# A nanobody against a Chloroflexota response regulator

The nanobody covers an exposed strand of a Chloroflexota response regulator, the helices on either side of it and the neighboring loops. One helix is largely polar, while the other offers a hydrophobic patch.

Target sequence: MADAIMIVDDDRDFRTTLHEISQDEGWGVVSTEDGYQAIQLASMSPFDLVFMDIRMPGIDGVETFLKIKETLPECMVVMMTGHADQSLIKKALREGAITCLRKPVSIEQVLEIASKALPQR

Starting nanobody: QVQLVESGGGSVQPGGSLRLSCVVSGYTSNLSGMGWFRQVPGKGLEWVSGIWIGTGKAYYADSVKGRFTISQDNAKNTVYLQMNSLKPEDTAMYYCAALVYDYELGIQHVYWGKGTQVTVSS

Folding the sequences together gives this model.
């Protein structure tokens, strides 16, 4: 257990806000703006939980998740969406994402998910 | 510019111990984490151990758990890898890596050292 999360979102303001919330909880936190870098970071350090934008330039969140799973098969992924994309949401859940959240994601949602994903010690 | 310098490698008999050091210099105020990787010639990099600098939380690959200990000093610019009960299969080039957060861009940067050789043979 690394007690660490990764935040993958191309929206700088949202990404930095979620980073600060997670850091204030005392977790290890890394942030990146695209799925290719997320795959690289996952190969360099274990993460217990990834918050991932489902739609990103270049590679979408579902493709990114599948690649991360090759390296970190036990890593839990929560997808985040700013709009309804039923086909990507369905694919993400079928491939094992633990849920999809509509942005803006609340502090309460993050804490609830992370407390279950990082069951401490 | 961020630079990492590993030291402490060498040759040792099976069952022996070595302590690796990695010093990070340059832009260190945003240092998020550090870790160790190793590589046997002809094979890919294998993650060994890491530590989150702010919390001090350490984590290990299953292959080294119980034998290796990662730690940081009070300055938080240096991490150590204490390697005990060394086996021939631990023979590799050991690299440290640092995760540095860019608060202006909100992204993580990764920096690598040049490596230090560890050889375990009878």
């Amino acid at each position: 257990m690394a007690d660490a999360i990764m935040i993958v979102d191309d929206d700088r303001d949202f990404r930095t806000t979620l980073h600060e919330i997670s850091q204030d909880e005392g977790w290890g936190v890394v942030s990146t703006e695209d799925g290719y870098q997320a795959i690289q970071l996952a190969s360099m350090s274990p993460f217990d939980l990834v918050f991932m934008d489902i739609r990103m330039p270049g590679i979408d969140g579902v493709e990114t998740f599948l690649k991360i799973k090759e390296t970190l098969p036990e890593c839990m992924v929560v997808m985040m969406t700013g709009h309804a994309d039923q086909s990507l949401i369905k694919k993400a859940l079928r491939e094992g994402a633990i849920t999809c959240l509509r942005k803006p994601v609340s502090i309460e949602q993050v804490l609830e998910i992370a407390s279950k994903a990082l069951p401490q010690r | 510019q961020v630079q990492l310098v590993e030291s402490g490698g060498g040759s040792v008999q099976p069952g022996g111990s070595l302590r690796l050091s990695c010093v990070v210099s340059g832009y260190t105020s945003n240092l998020s984490g550090m870790g160790w990787f190793r590589q046997v010639p002809g094979k890919g990099l294998e993650w060994v151990s890491g530590i989150w600098i702010g919390t001090g939380k350490a984590y290990y690959a299953d292959s080294v758990k119980g034998r290796f200990t990662i730690s940081q000093d009070n300055a938080k610019n240096t991490v150590y890898l204490q390697m005990n009960s060394l086996k021939p299969e631990d023979t590799a080039m050991y690299y440290c890596a640092a995760l540095v957060y860019d608060y202006e861009l909100g992204i993580q940067h990764v920096y690598w050292g040049k490596g230090t050789q560890v050889t375990v043979s009878s």

Every structure and effect described here comes from a computational prediction of the interface, and none is measured. Numbering runs sequentially along each chain, and residues belong to the nanobody unless marked as the target's. Each mutant is built on the current lead and compared with it.

## The exposed strand and the hydrophobic patch

Q: What do G33L, K57R and Q108D do to the starting design?

A: They are predicted to be beneficial, and this mutant becomes the current lead. Leu33 brushes target Met44 and Ser45, where glycine has no stable contact. Arg57 trades a salt bridge with target Asp3 for a hydrogen bond to the backbone of target Gly26. Asp108 loses target Gln37 and Leu41 but keeps the backbone pairing with target Ser31. No single replacement can take the credit.

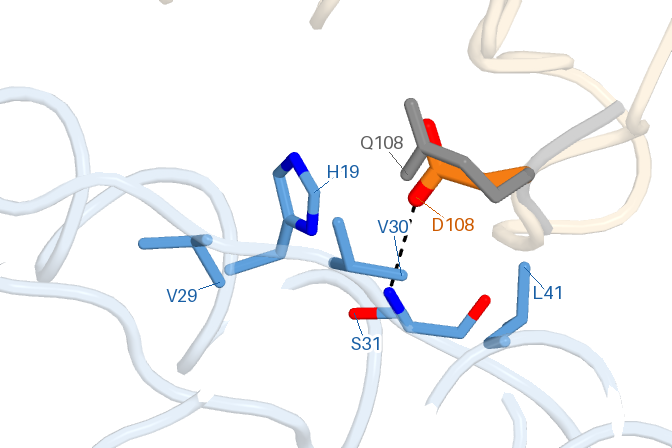
Q108D beside target Val30, Ser31 and Leu41, with the old side chain gray, the new one orange and target residues blue. These views use one predicted model apiece and draw its polar contacts as dashes; the description keeps to bonds found in a majority of the models.

Q: How do W52F and Y103R fare?

A: The pair is predicted to be beneficial and is kept. Phe52 covers target Ala4, Gly28, Val30 and Phe47 as tryptophan does, losing only target Val29, so a smaller ring seems sufficient for this nonpolar surface. Position 103 only grazes the target before and after, leaving the gain without a clear explanation.

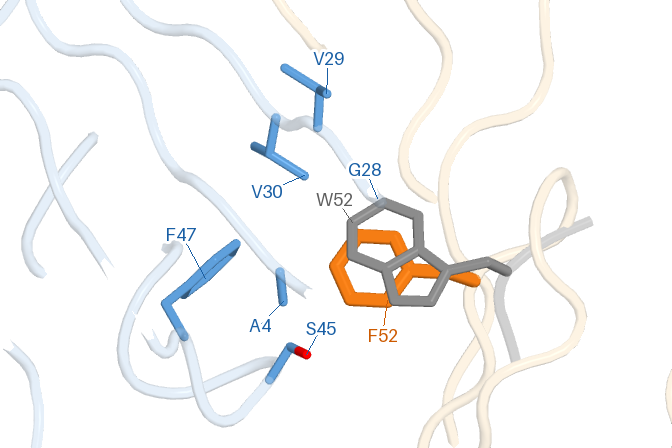
W52F among target Ala4, Gly28, Val30 and Phe47.

Q: What follows from T55V, L99A and V110I?

A: The predicted effect is beneficial, and all three carry forward. Ile110 reaches beyond target Met44 to target Gln40 and Leu41, while Ala99 withdraws from target Val30 and Leu41. The larger and smaller side chains may share the patch more comfortably. Val55 exchanges packing against target Trp27 for light contact along that loop.

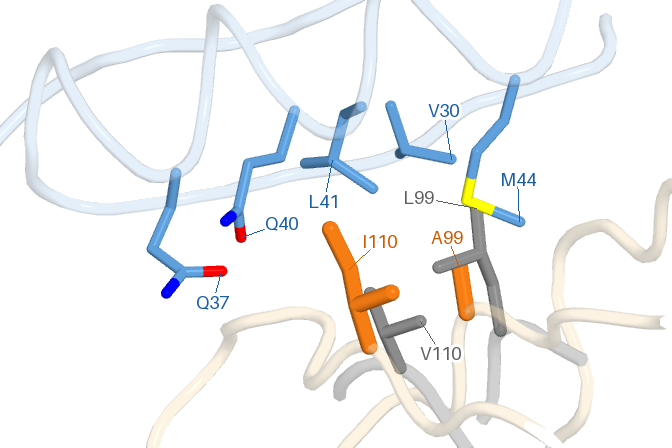
V110I and L99A near target Val30, Gln40, Leu41 and Met44.

Q: What about F52G, D108H and I110V?

A: This mutant is predicted to be strongly deleterious, so the current lead stands. His108 and Val110 keep their predecessors' contacts, but Gly52 loses all of the ring's packing, and Trp47 lets go of target Ser45 and Pro46. The missing ring is the likeliest cause.

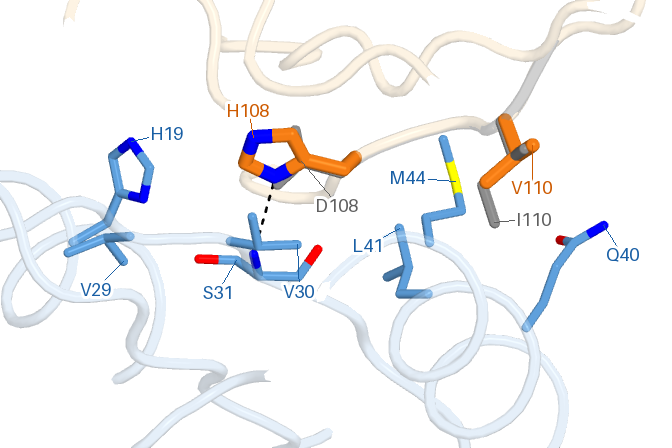
D108H and I110V with target Val30, Ser31, Leu41 and Met44.

Q: Where do N30I, S32N and E104R take the design?

A: Together they are predicted to be beneficial, and they join the current lead. Asn32 hydrogen-bonds to the backbone of target Val29, which serine only skims, suggesting that the longer amide suits the strand. Position 30 still has no lasting contact, and position 104 still bonds to target Arg12 through its backbone.

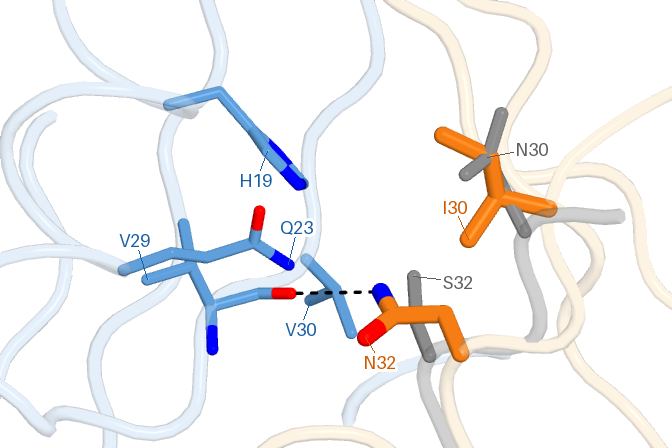
S32N and N30I, shown with target His19, Gln23 and Val29.

## The flanking helices and loops

Q: What happens with Y101E, D108H and I110E?

A: The prediction is strongly deleterious, and none is kept. Glu101 loses tyrosine's packing against target His19, and His108 no longer pairs with target Ser31. Glu110 hydrogen-bonds to target Gln40 but leaves target Leu41, placing a charge beside a nonpolar patch. His108 preserves the pairing in the earlier mutant, so its loss here may depend on the other replacements.

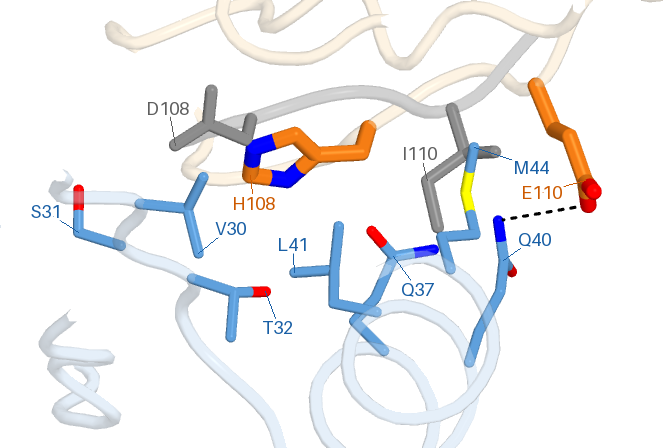
D108H and I110E near target Ser31, Gln40, Leu41 and Met44.

Q: How does the interface respond to R57S, R104Q and L105M?

A: These are predicted to be deleterious and are dropped. Positions 104 and 105 keep their backbone bonds to target Arg12 and Arg15. Ser57, however, lacks arginine's hydrogen bonds to the backbones of target Asp3 and Gly26. That loss may outweigh any relief from removing a positive charge near target Arg121.

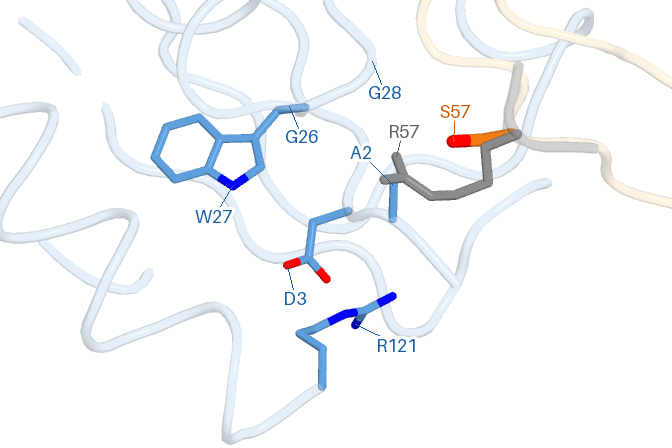
R57S with target Ala2, Asp3, Gly26 and Arg121.

Q: What should we expect of N32L, Y101R and I107L?

A: A strongly deleterious effect is predicted, leaving the current lead unchanged. Leu32 has no polar side chain to bond with the backbone of target Val29, and Phe52 slips off target Val30. Arg101 adds hydrogen bonds to target His19 and Ser31, and Leu107 adds packing against target Arg15, but these apparently do not compensate.

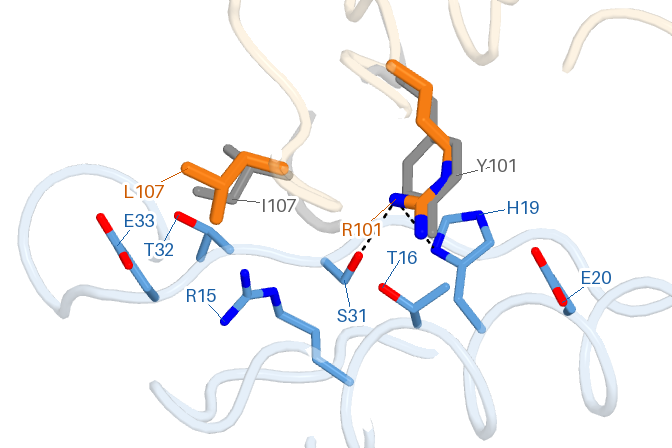
I107L and Y101R beside target Arg15, His19, Ser31 and Thr32.

Q: And F52T, R57L and D108H?

A: They are predicted to be strongly deleterious and are set aside. The nanobody cannot be placed reliably on the target, so there are no new contacts to read. Removing both the Phe52 ring and the hydrogen-bonding group of Arg57 is a plausible cause.

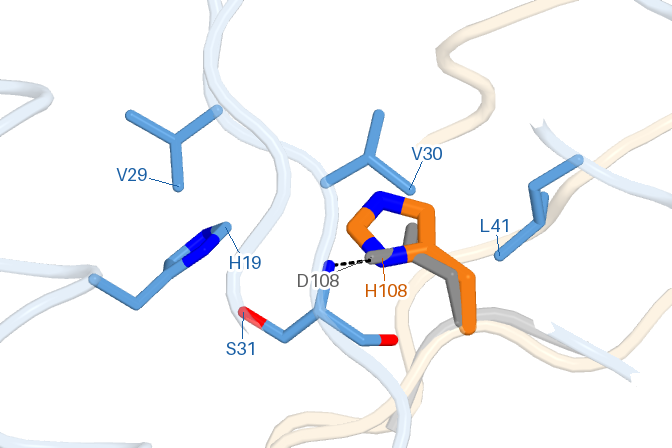
D108H, shown with target Val30, Ser31 and Leu41.

Q: What comes of L33N, Y101Q and G106Y?

A: This combination is predicted to be strongly deleterious and goes no further. Asn33 swaps packing against target Met44 and Ser45 for a hydrogen bond to the latter, while Trp47 and Ala99 also lose target Met44. Gln101 bonds to target His19, and Tyr106 adds packing against target Thr16 and His19. Poorer coverage of the methionine may outweigh these additions.

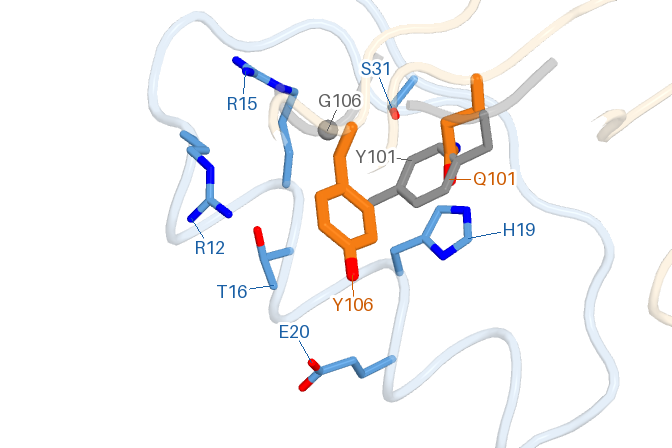
G106Y and Y101Q near target Arg15, Thr16, His19 and Ser31.

## Around target Met44 and His19

Q: What is the effect of L33W with I107S?

A: It is predicted to be strongly deleterious, and neither is retained. No trustworthy arrangement of the complex emerges. Tryptophan may crowd leucine's place beside target Met44, and serine may be too small and polar to replace isoleucine against target Thr32 and Glu33.

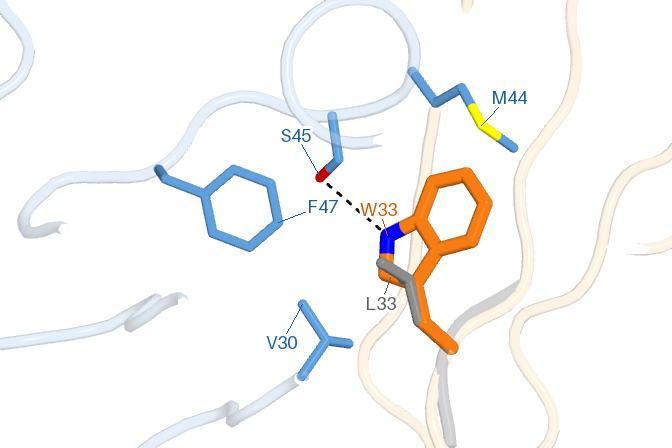
L33W, shown with target Val30, Met44, Ser45 and Phe47.

Q: How do Y101Q and R104E compare with the current lead?

A: The pair is predicted to be strongly deleterious and is discarded. Gln101 hydrogen-bonds to target His19 in place of ring packing, and Asn32 shifts from target Val29 to target Gln23. Glu104 keeps the backbone bond to target Arg12 and is present in earlier leads. Suspicion therefore falls on losing tyrosine, although the charge reversal may contribute.

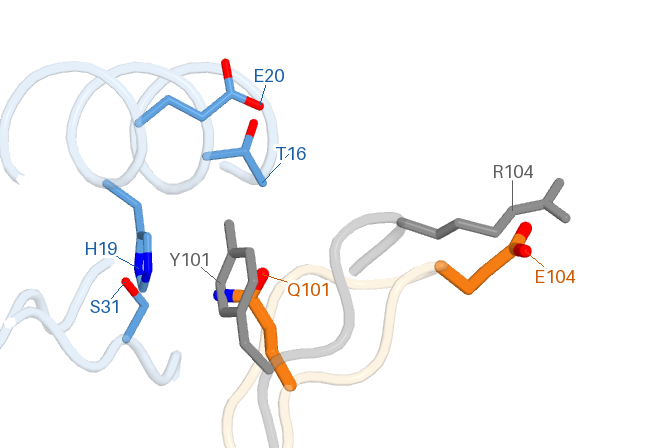
Y101Q and R104E with target Thr16, His19 and Glu20.

Q: What do L33F, Y59F and D108N bring?

A: Their predicted effect is strongly deleterious, so the current lead stays. Phe33 keeps leucine's contacts, and Asn108 still pairs with target Ser31 but loses target Leu41. Phe59, lacking a hydroxyl, loses its hydrogen bond and packing with target Ala2, while Arg57 moves from target Asp3 and Gly26 to target Ala2 and Asp48. This rearrangement may matter, but the contacts do not fully explain so large a drop.

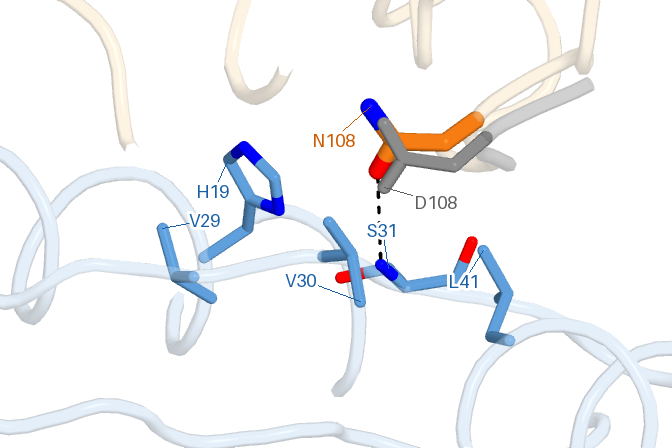
D108N beside target Val30, Ser31 and Leu41.

Q: How does a mutant with L33K, R104V and D108G behave?

A: It is predicted to be strongly deleterious and is not adopted. Its position on the target is too uncertain to interpret. Lysine would bring a charge toward target Met44, and glycine could loosen the segment that pairs with target Ser31.

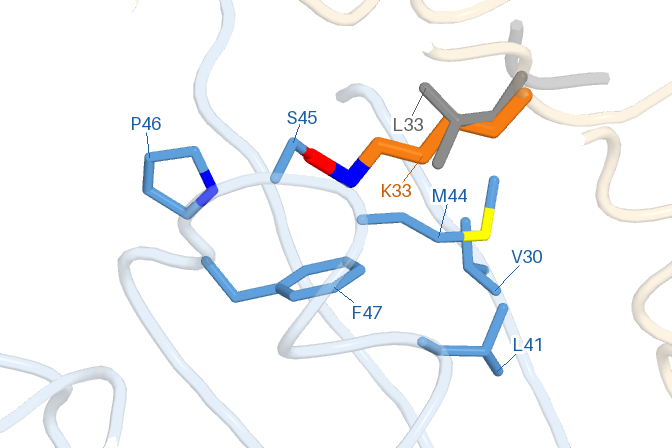
L33K, shown with target Val30, Met44 and Ser45.

Q: What results from N32D, L105S and I110P?

A: The three are predicted to be deleterious and are left out. Asp32 bonds to target His19 and Gln23 instead of the backbone of target Val29, perhaps because its side chain cannot donate a hydrogen bond. Pro110 trades target Leu41 for target Gln37, while Ser105 keeps the backbone bond to target Arg15.

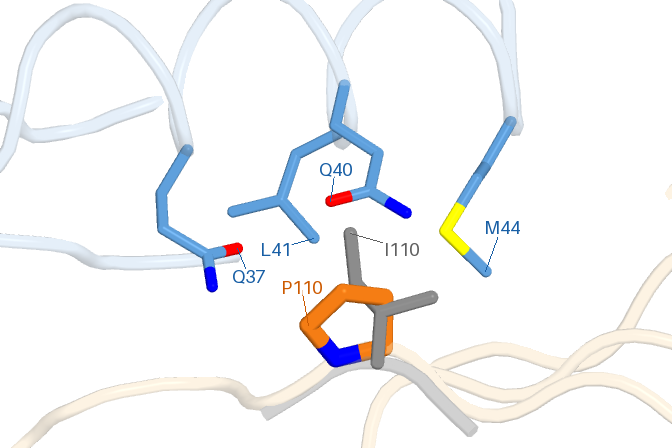
I110P near target Gln37, Gln40, Leu41 and Met44.

## The whole interface

The best design is the lead produced by N30I, S32N and E104R, which also carries G33L, W52F, T55V, K57R, L99A, Y103R, Q108D and V110I. It is predicted to be far better than the start, with a confidently modelled interface that includes a salt bridge from Arg103 to target Glu20.

Final nanobody: QVQLVESGGGSVQPGGSLRLSCVVSGYTSILNLMGWFRQVPGKGLEWVSGIFIGVGRAYYADSVKGRFTISQDNAKNTVYLQMNSLKPEDTAMYYCAAAVYDRRLGIDHIYWGKGTQVTVSS

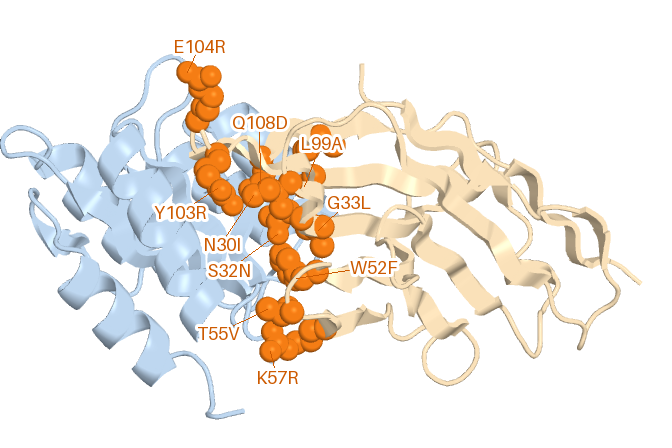
The final complex, with the target pale blue, the nanobody pale orange and side chains that differ from the start as orange spheres.

What does this target want? Because the replacements come in groups, individual preferences are inferences. Along the strand, the predictions favor an aromatic ring at 52 over target Val30 and Phe47, an amide at 32 reaching target Val29, and Asp108 pairing with target Ser31. Around target Met44, they favor aliphatic Leu33 and Ile110 with a small Ala99, supported by framework Phe37 and Trp47.

At the edges, they favor Tyr101 against target His19, Ile107 against target Thr32 and Glu33, and Arg57 and Tyr59 hydrogen-bonding to the target's loop backbones. Positions 104 to 106 hold target Arg12 and Arg15 through their own backbone. The predictions disfavor mutants that remove the rings at 52 or 101, put polar or charged side chains beside target Met44, or give up hydrogen bonds to the target's backbone, even when new contacts appear elsewhere.